A single tryptophan, the only one in the target's sequence, sat in a loop at the site where a nanobody was modelled against TonB, an energy transducer from Vibrio. Every structure and binding effect described here was calculated, and nothing was measured.

The target sequence was: SQGGGAQLAGSGGPTPLATFQPQMPRKAAKAGIEKGVVLLEFTVNARGAVGDIKVLKEQPRRLGLGRAARKTVSKWIFKPKLVDGKPVSSRLSQEIEFSTN

The starting nanobody, numbered sequentially rather than by an antibody scheme, was: QVQLQESGGGLVQAGGSLRLSCAASGRTFSINGIGWFRQAPGKEREFVTAINRPGNLRNYADSVKGRFTISRDNAKNTAYLQMNSLKPEDTAVYYCAGSHRPASGDASTYDYWGQGTQVTVSS

That tryptophan, Trp76, joined the target's Ile96 in contacting Leu57 of the binder's CDR2. Next door, the binder's Asn56 and Arg58 made backbone hydrogen bonds to the target strand carrying Glu95 and Glu97, and Arg58 formed salt bridges with both. Asn56 also touched the target's Gln21. From the framework, Lys65 paired with the target's Glu41, while CDR3 rested Pro102 against the target's Pro16.

We begin with a variant that changed Asn56 to Thr, Arg101 to Leu and Gly105 to Gln. Predicted affinity fell. Among the original residues, Asn56 had bonded to the target strand, while in CDR3 Gly105 had grazed the target's Gly13 and Pro14 and Arg101 had no stable partner. The variant could not be placed reliably, so the cause stayed unclear.

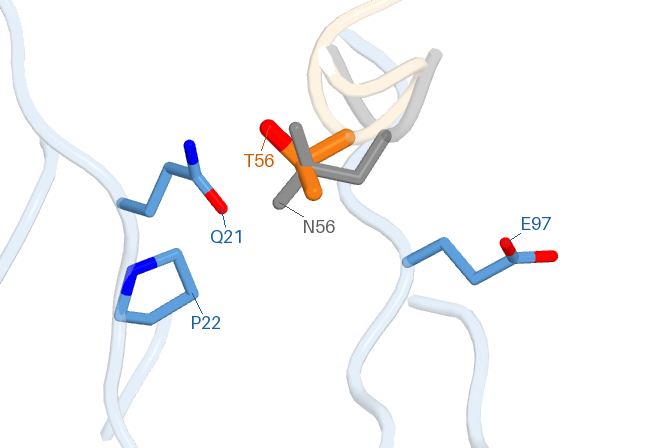
Asn56 to Thr, overlaid on the earlier pose near the target's Gln21, Pro22 and Glu97, with the old side chain gray, the new one orange and target residues blue. In every panel, a dashed line is a polar contact in that particular model; only those that persist from model to model count as bonds in the text.

Changing only Ala103 to Phe, in CDR3, gave a design expected to be a weaker binder. The alanine had just brushed the target's Pro16. A ring offers more surface to a proline, but no dependable pose emerged to show where it went.

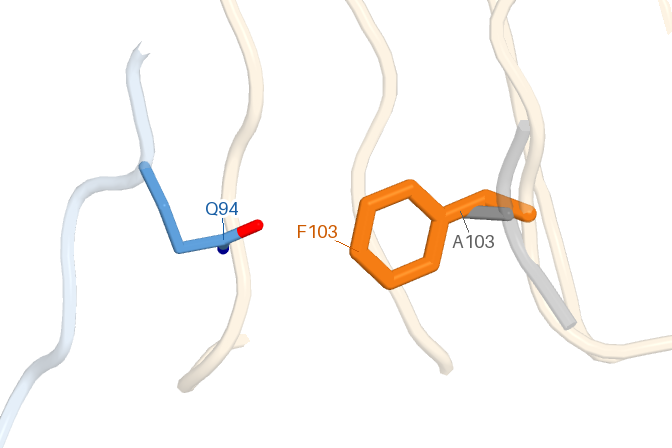
Ala103 to Phe, overlaid on the earlier pose beside the target's Gln94.

Asn56 to Thr, His100 to Asp and Ala103 to Phe together ranked lower than the start. His100, in CDR3, had no lasting contact to lose, and with the pose uncertain, the three effects could not be separated.

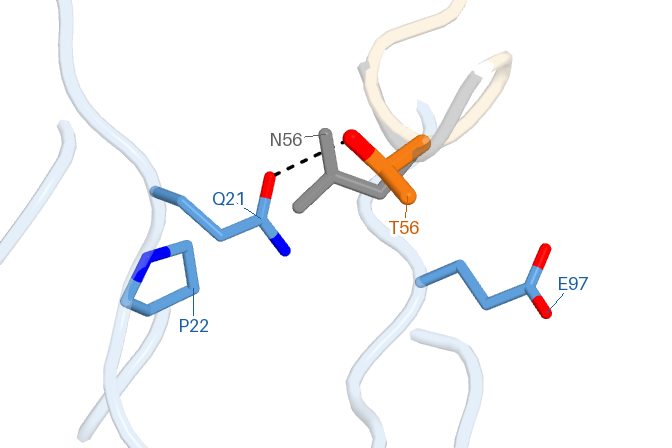
Asn56 to Thr, with the target's Gln21, Pro22 and Glu97.

A variant confined to CDR3 took His100 to Tyr, Arg101 to Leu and Asp111 to Ala. By the model, it was less likely to bind. None of the original residues had steadily touched the target and the new pose was unresolved, so contacts offered no explanation.

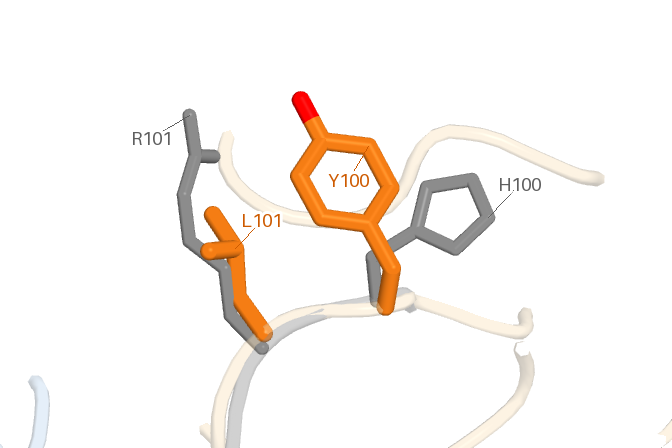
Arg101 to Leu and His100 to Tyr, overlaid on the earlier pose, with no target residue close enough to draw.

With His100 to Asp, Ala103 to Phe and Gly105 to Gln, predicted affinity rose sharply. The pose shifted, and two glancing contacts became substantial. Phe103 lay against the target's Pro16 and Gln94, while Gln105 settled along Gly13 and Pro14, making a backbone hydrogen bond to the latter. Asp100 stayed out of steady contact. Elsewhere in the binder, Asn59 traded its hydrogen bond with the target's Gln94 for one to the backbone of Ser93, Pro102 left Pro16, and Asn56 now met Gln21 through a hydrogen bond instead of packing.

Each substitution had already appeared in a variant that ranked lower, so the combination probably mattered, and none could take the credit alone. All three were carried forward in the best design so far.

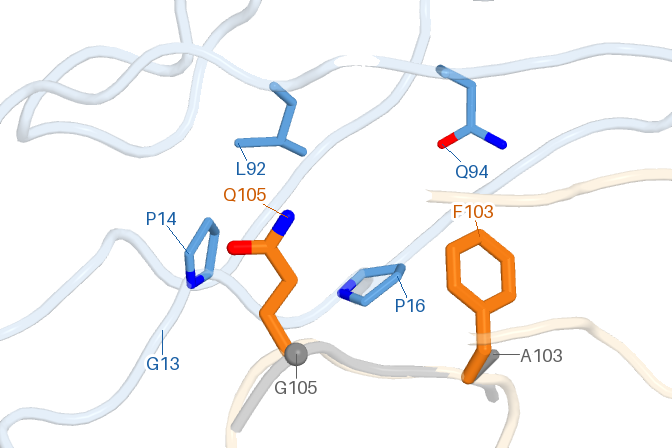
Gly105 to Gln and Ala103 to Phe, with the target's Gly13, Pro14, Pro16, Leu92 and Gln94.

On that background came Asn56 to Leu, Leu57 to Tyr and Arg58 to Tyr. Predicted binding was much weaker, and the model found no trustworthy pose. These substitutions removed the amide that bonded to the target's Gln21, enlarged the residue against Trp76 and Ile96, and erased the charge facing Glu95 and Glu97. Any of those could have hurt.

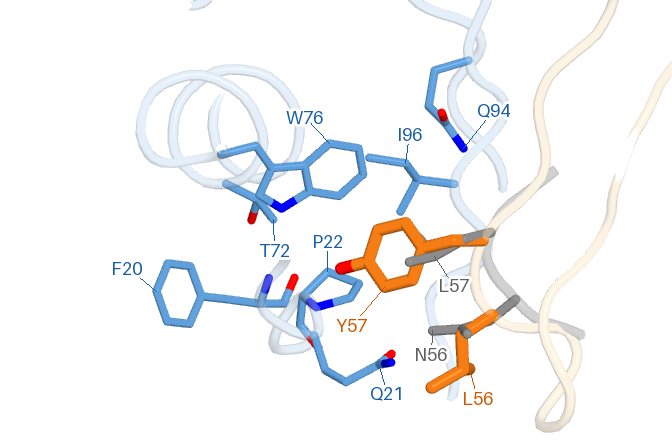
Leu57 to Tyr and Asn56 to Leu, overlaid on the earlier pose near the target's Gln21, Trp76 and Ile96.

Arg58 to Ser, Gln105 to Glu and Asp106 to Leu ranked far below the best design so far. Serine could not replace arginine's salt bridges. Meanwhile, CDR3 gained a charge beside the target's Gly13 and Pro14 and lost one beside Gly12 and Gly13. Without a reliable pose, the lost salt bridges were only a suspect.

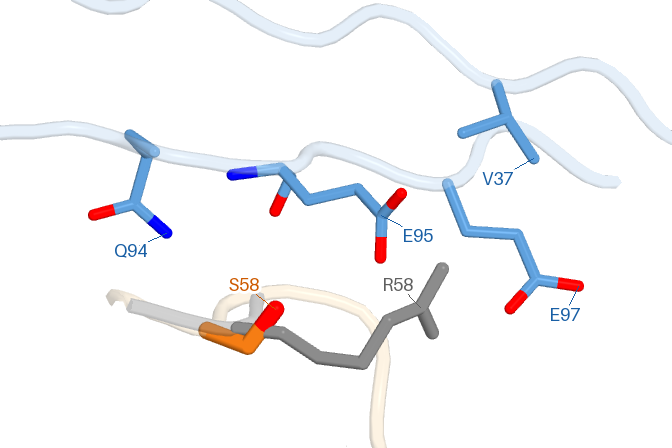
Arg58 to Ser, overlaid on the earlier pose near the target's Val37, Gln94, Glu95 and Glu97.

Combining Gly55 to Asp, Asn56 to Tyr and Leu57 to Asn made predicted affinity fall steeply. Gly55 had skimmed the target's Glu97, so an aspartate there might have been repelled, and a polar asparagine seemed a poor partner for Trp76 and Ile96. These remained inferences, since the complex was poorly defined.

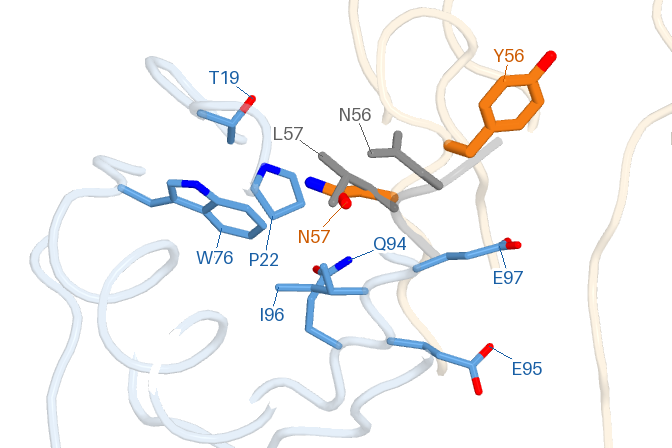
Asn56 to Tyr and Leu57 to Asn, overlaid on the earlier pose near the target's Trp76, Ile96 and Glu97.

Asn56 to Thr, by itself, was expected to give a weaker binder. Threonine kept both the hydrogen bond to the target's Gln21 and the backbone bond to Glu97, and added packing against Gln21. However, the binder's Phe103 lost touch with Pro16. The local contacts did not explain the decline, though a small rearrangement across the interface might have.

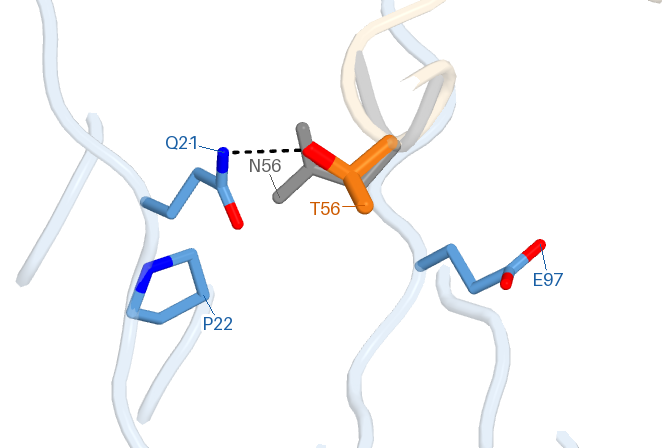
Asn56 to Thr, beside the target's Gln21, Pro22 and Glu97.

When Arg58 went to His, the design became much less likely to bind, by the model, and its placement was uncertain. Arginine had reached both Glu95 and Glu97 on the target. Histidine is shorter and mostly uncharged at neutral pH, so it probably could not serve that acidic pair.

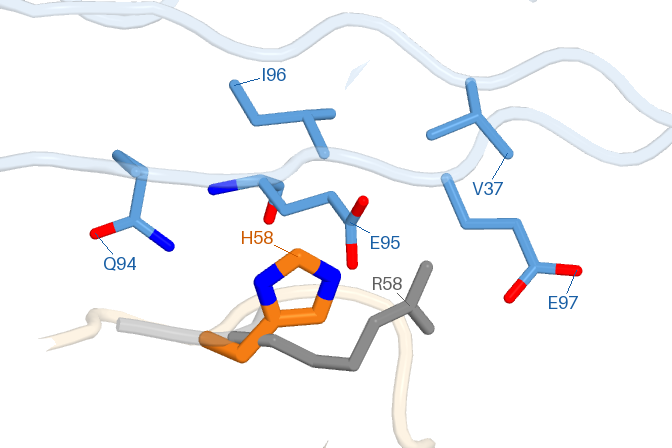
Arg58 to His, overlaid on the earlier pose near the target's Gln94, Glu95 and Glu97.

Asp106 to His, in CDR3, ranked much lower. The aspartate had rested against the target's Gly12 and Gly13, with no salt bridge to lose. A bulkier ring may have fitted badly or altered the binder's loop, but the pose was too doubtful to say.

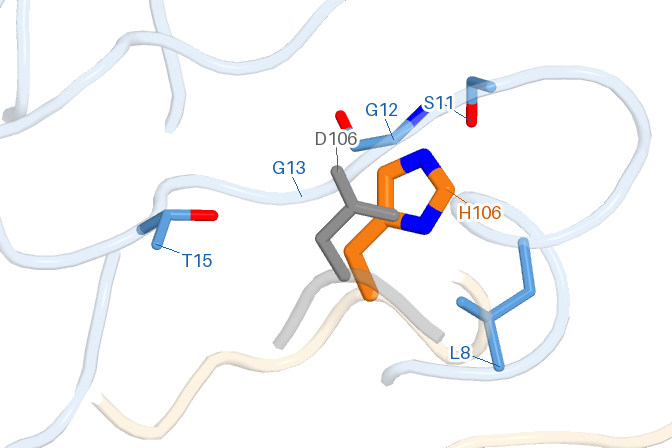
Asp106 to His, with the target's Leu8, Ser11, Gly12, Gly13 and Thr15.

For Arg58 to Gln, predicted binding was far weaker, with no convincing pose. Glutamine is fairly long and can donate hydrogen bonds, but it is neutral. Taken with histidine, this suggested that the target's two glutamates called for positive charge as well as reach.

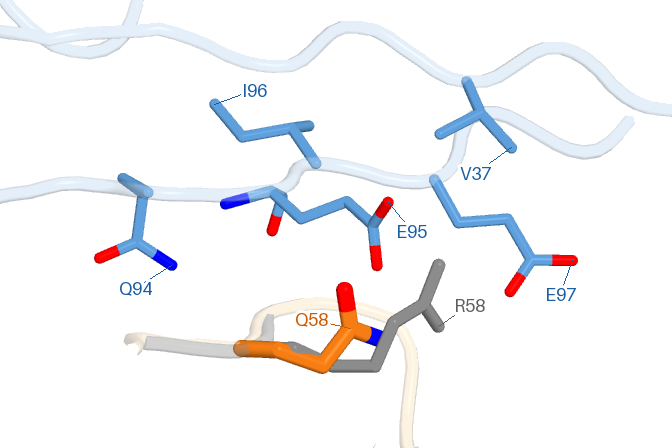
Arg58 to Gln, overlaid on the earlier pose near the target's Gln94, Glu95 and Glu97.

Changing Ser104 to His brought a large fall in predicted affinity. This CDR3 serine had nestled against the target's Thr15 and hydrogen-bonded to it. The variant did not dock reliably, perhaps because a ring could not reproduce that short-range fit.

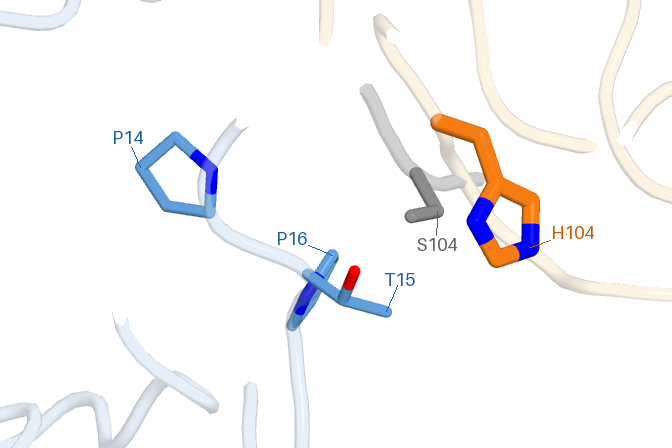
Ser104 to His, with the target's Pro14, Thr15 and Pro16.

Asn56 to Arg was expected to be a much weaker binder. Arginine still contacted the target's Gln21 and Glu97 and kept the backbone bond, and the binder's Tyr60 gained a hydrogen bond to Glu95. But the hydrogen bond to Gln21 disappeared, and no salt bridge to Glu97 replaced it. That loss may explain why arginine fared worse than threonine, which had kept the bond.

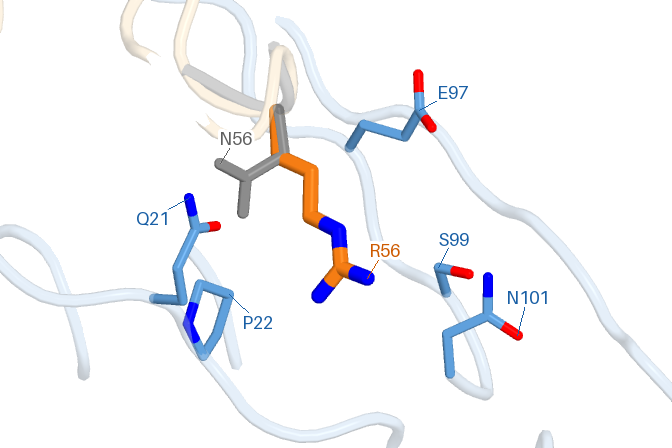
Asn56 to Arg, near the target's Gln21, Pro22 and Glu97.

Leu57 to Tyr, now alone, ranked far lower. Leucine had fitted against the target's Trp76 and Ile96, whereas tyrosine could not be placed with assurance. An aromatic ring can pair well with tryptophan, but this one was possibly too long, or its hydroxyl too polar, for the spot.

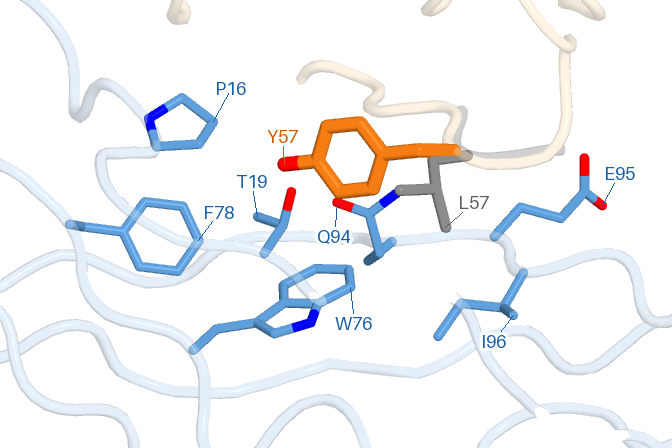
Leu57 to Tyr, overlaid on the earlier pose near the target's Trp76, Phe78 and Ile96.

Leu57 to Gly, Phe103 to Pro and Ser104 to Gly left the design far less likely to bind, by the model. Together they stripped away side chains that had met the target's Trp76, Ile96, Pro16, Gln94 and Thr15. No clear pose remained, and the cost could not be divided among them.

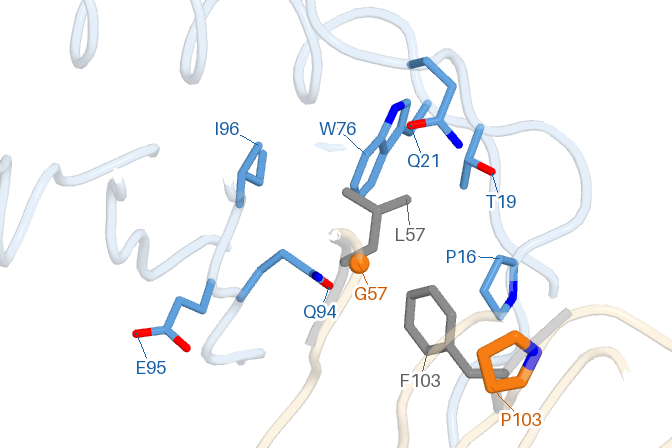
Leu57 to Gly and Phe103 to Pro, overlaid on the earlier pose near the target's Pro16, Trp76 and Ile96.

With Ser104 to Leu, predicted binding was much weaker and the pose indeterminate. Leucine added bulk and had no hydroxyl to offer the target's Thr15. As with histidine, size may have been part of the problem.

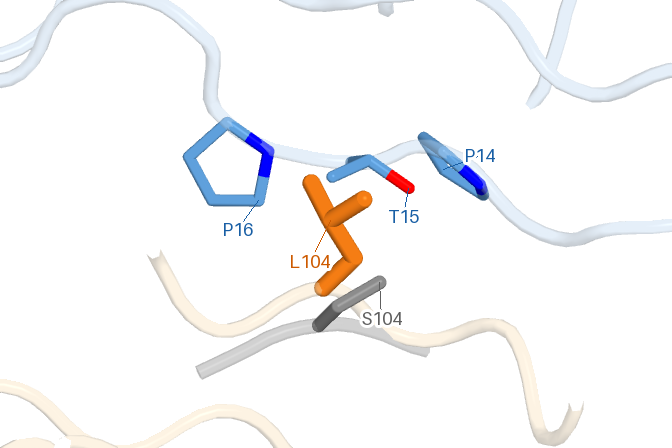
Ser104 to Leu, overlaid on the earlier pose near the target's Pro14, Thr15 and Pro16.

Asp111 to Ala, on its own, raised predicted affinity. Neither residue made steady contact with the target, yet the binder's Asn59 regained its hydrogen bond to Gln94, and Phe103 reached Trp76. The effect was presumably indirect, perhaps through the shape or charge of CDR3. This substitution had earlier been part of a lower-ranking trio on the starting design, but here it was kept in the best design so far.

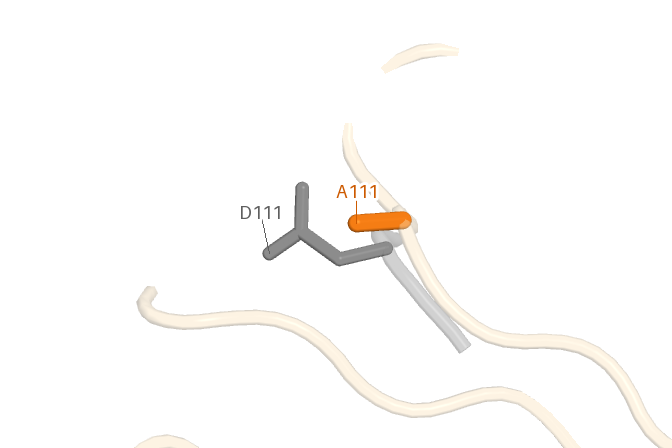
Asp111 to Ala, with no target residue close enough to draw.

From there, Ser104 to Glu ranked much lower, and the model could not settle on a pose. Glutamate can accept hydrogen bonds, but it is longer than serine and charged. Three chemically different, larger residues had now each fared badly, suggesting that the space beside the target's Thr15 suited a small hydroxyl.

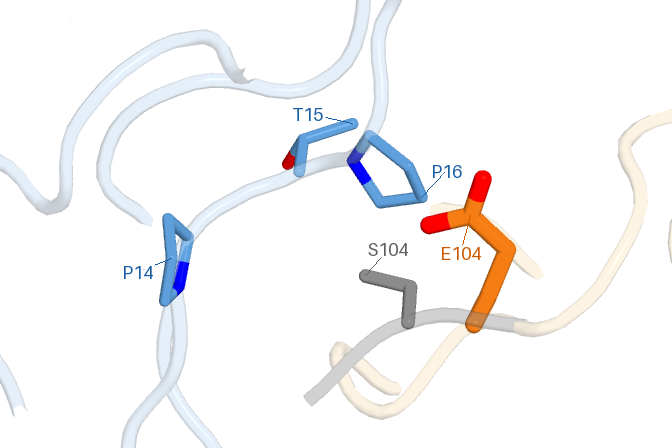
Ser104 to Glu, with the target's Pro14, Thr15 and Pro16.

The best design overall therefore carried His100 to Asp, Ala103 to Phe, Gly105 to Gln and Asp111 to Ala, all in CDR3. It ranked far above the start, although its predicted interface earned only moderate confidence.

Its sequence was: QVQLQESGGGLVQAGGSLRLSCAASGRTFSINGIGWFRQAPGKEREFVTAINRPGNLRNYADSVKGRFTISRDNAKNTAYLQMNSLKPEDTAVYYCAGSDRPFSQDASTYAYWGQGTQVTVSS

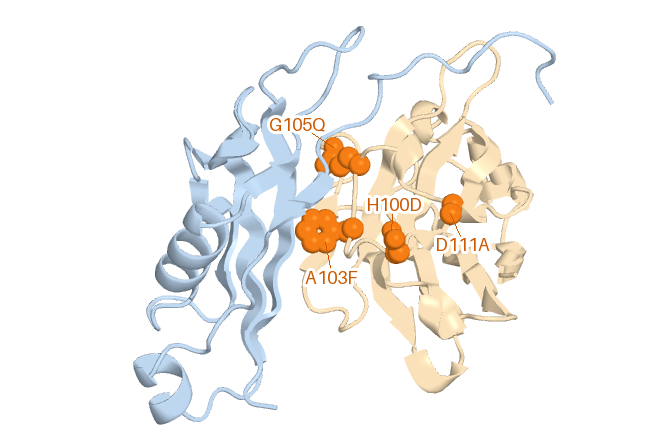
The final complex, with the target pale blue, the binder pale orange and side chains that differ from the start as orange spheres.

So what did this target want? In CDR2, the predictions favored backbone pairing with the target's strand, supported by a compact, polar Asn56 at Gln21, an aliphatic Leu57 against Trp76 and Ile96, and a long, positive Arg58 at Glu95 and Glu97. The binder's Asn59, Tyr60 and Lys65 extended that contact toward the target's Ser93 and Glu41, though they were never varied.

In CDR3, the predictions favored a small Ser104 at the target's Thr15 and Asp106 beside Gly12. They also favored an aromatic Phe103 against Pro16, Trp76 and Gln94, as part of a set with Asp100 and with Gln105 along Gly13 and Pro14, and then a neutral Ala111 away from the interface. They argued against removing the charge at binder position 58, enlarging positions 56, 57, 104 or 106, and dismissing a substitution after seeing it in only one context.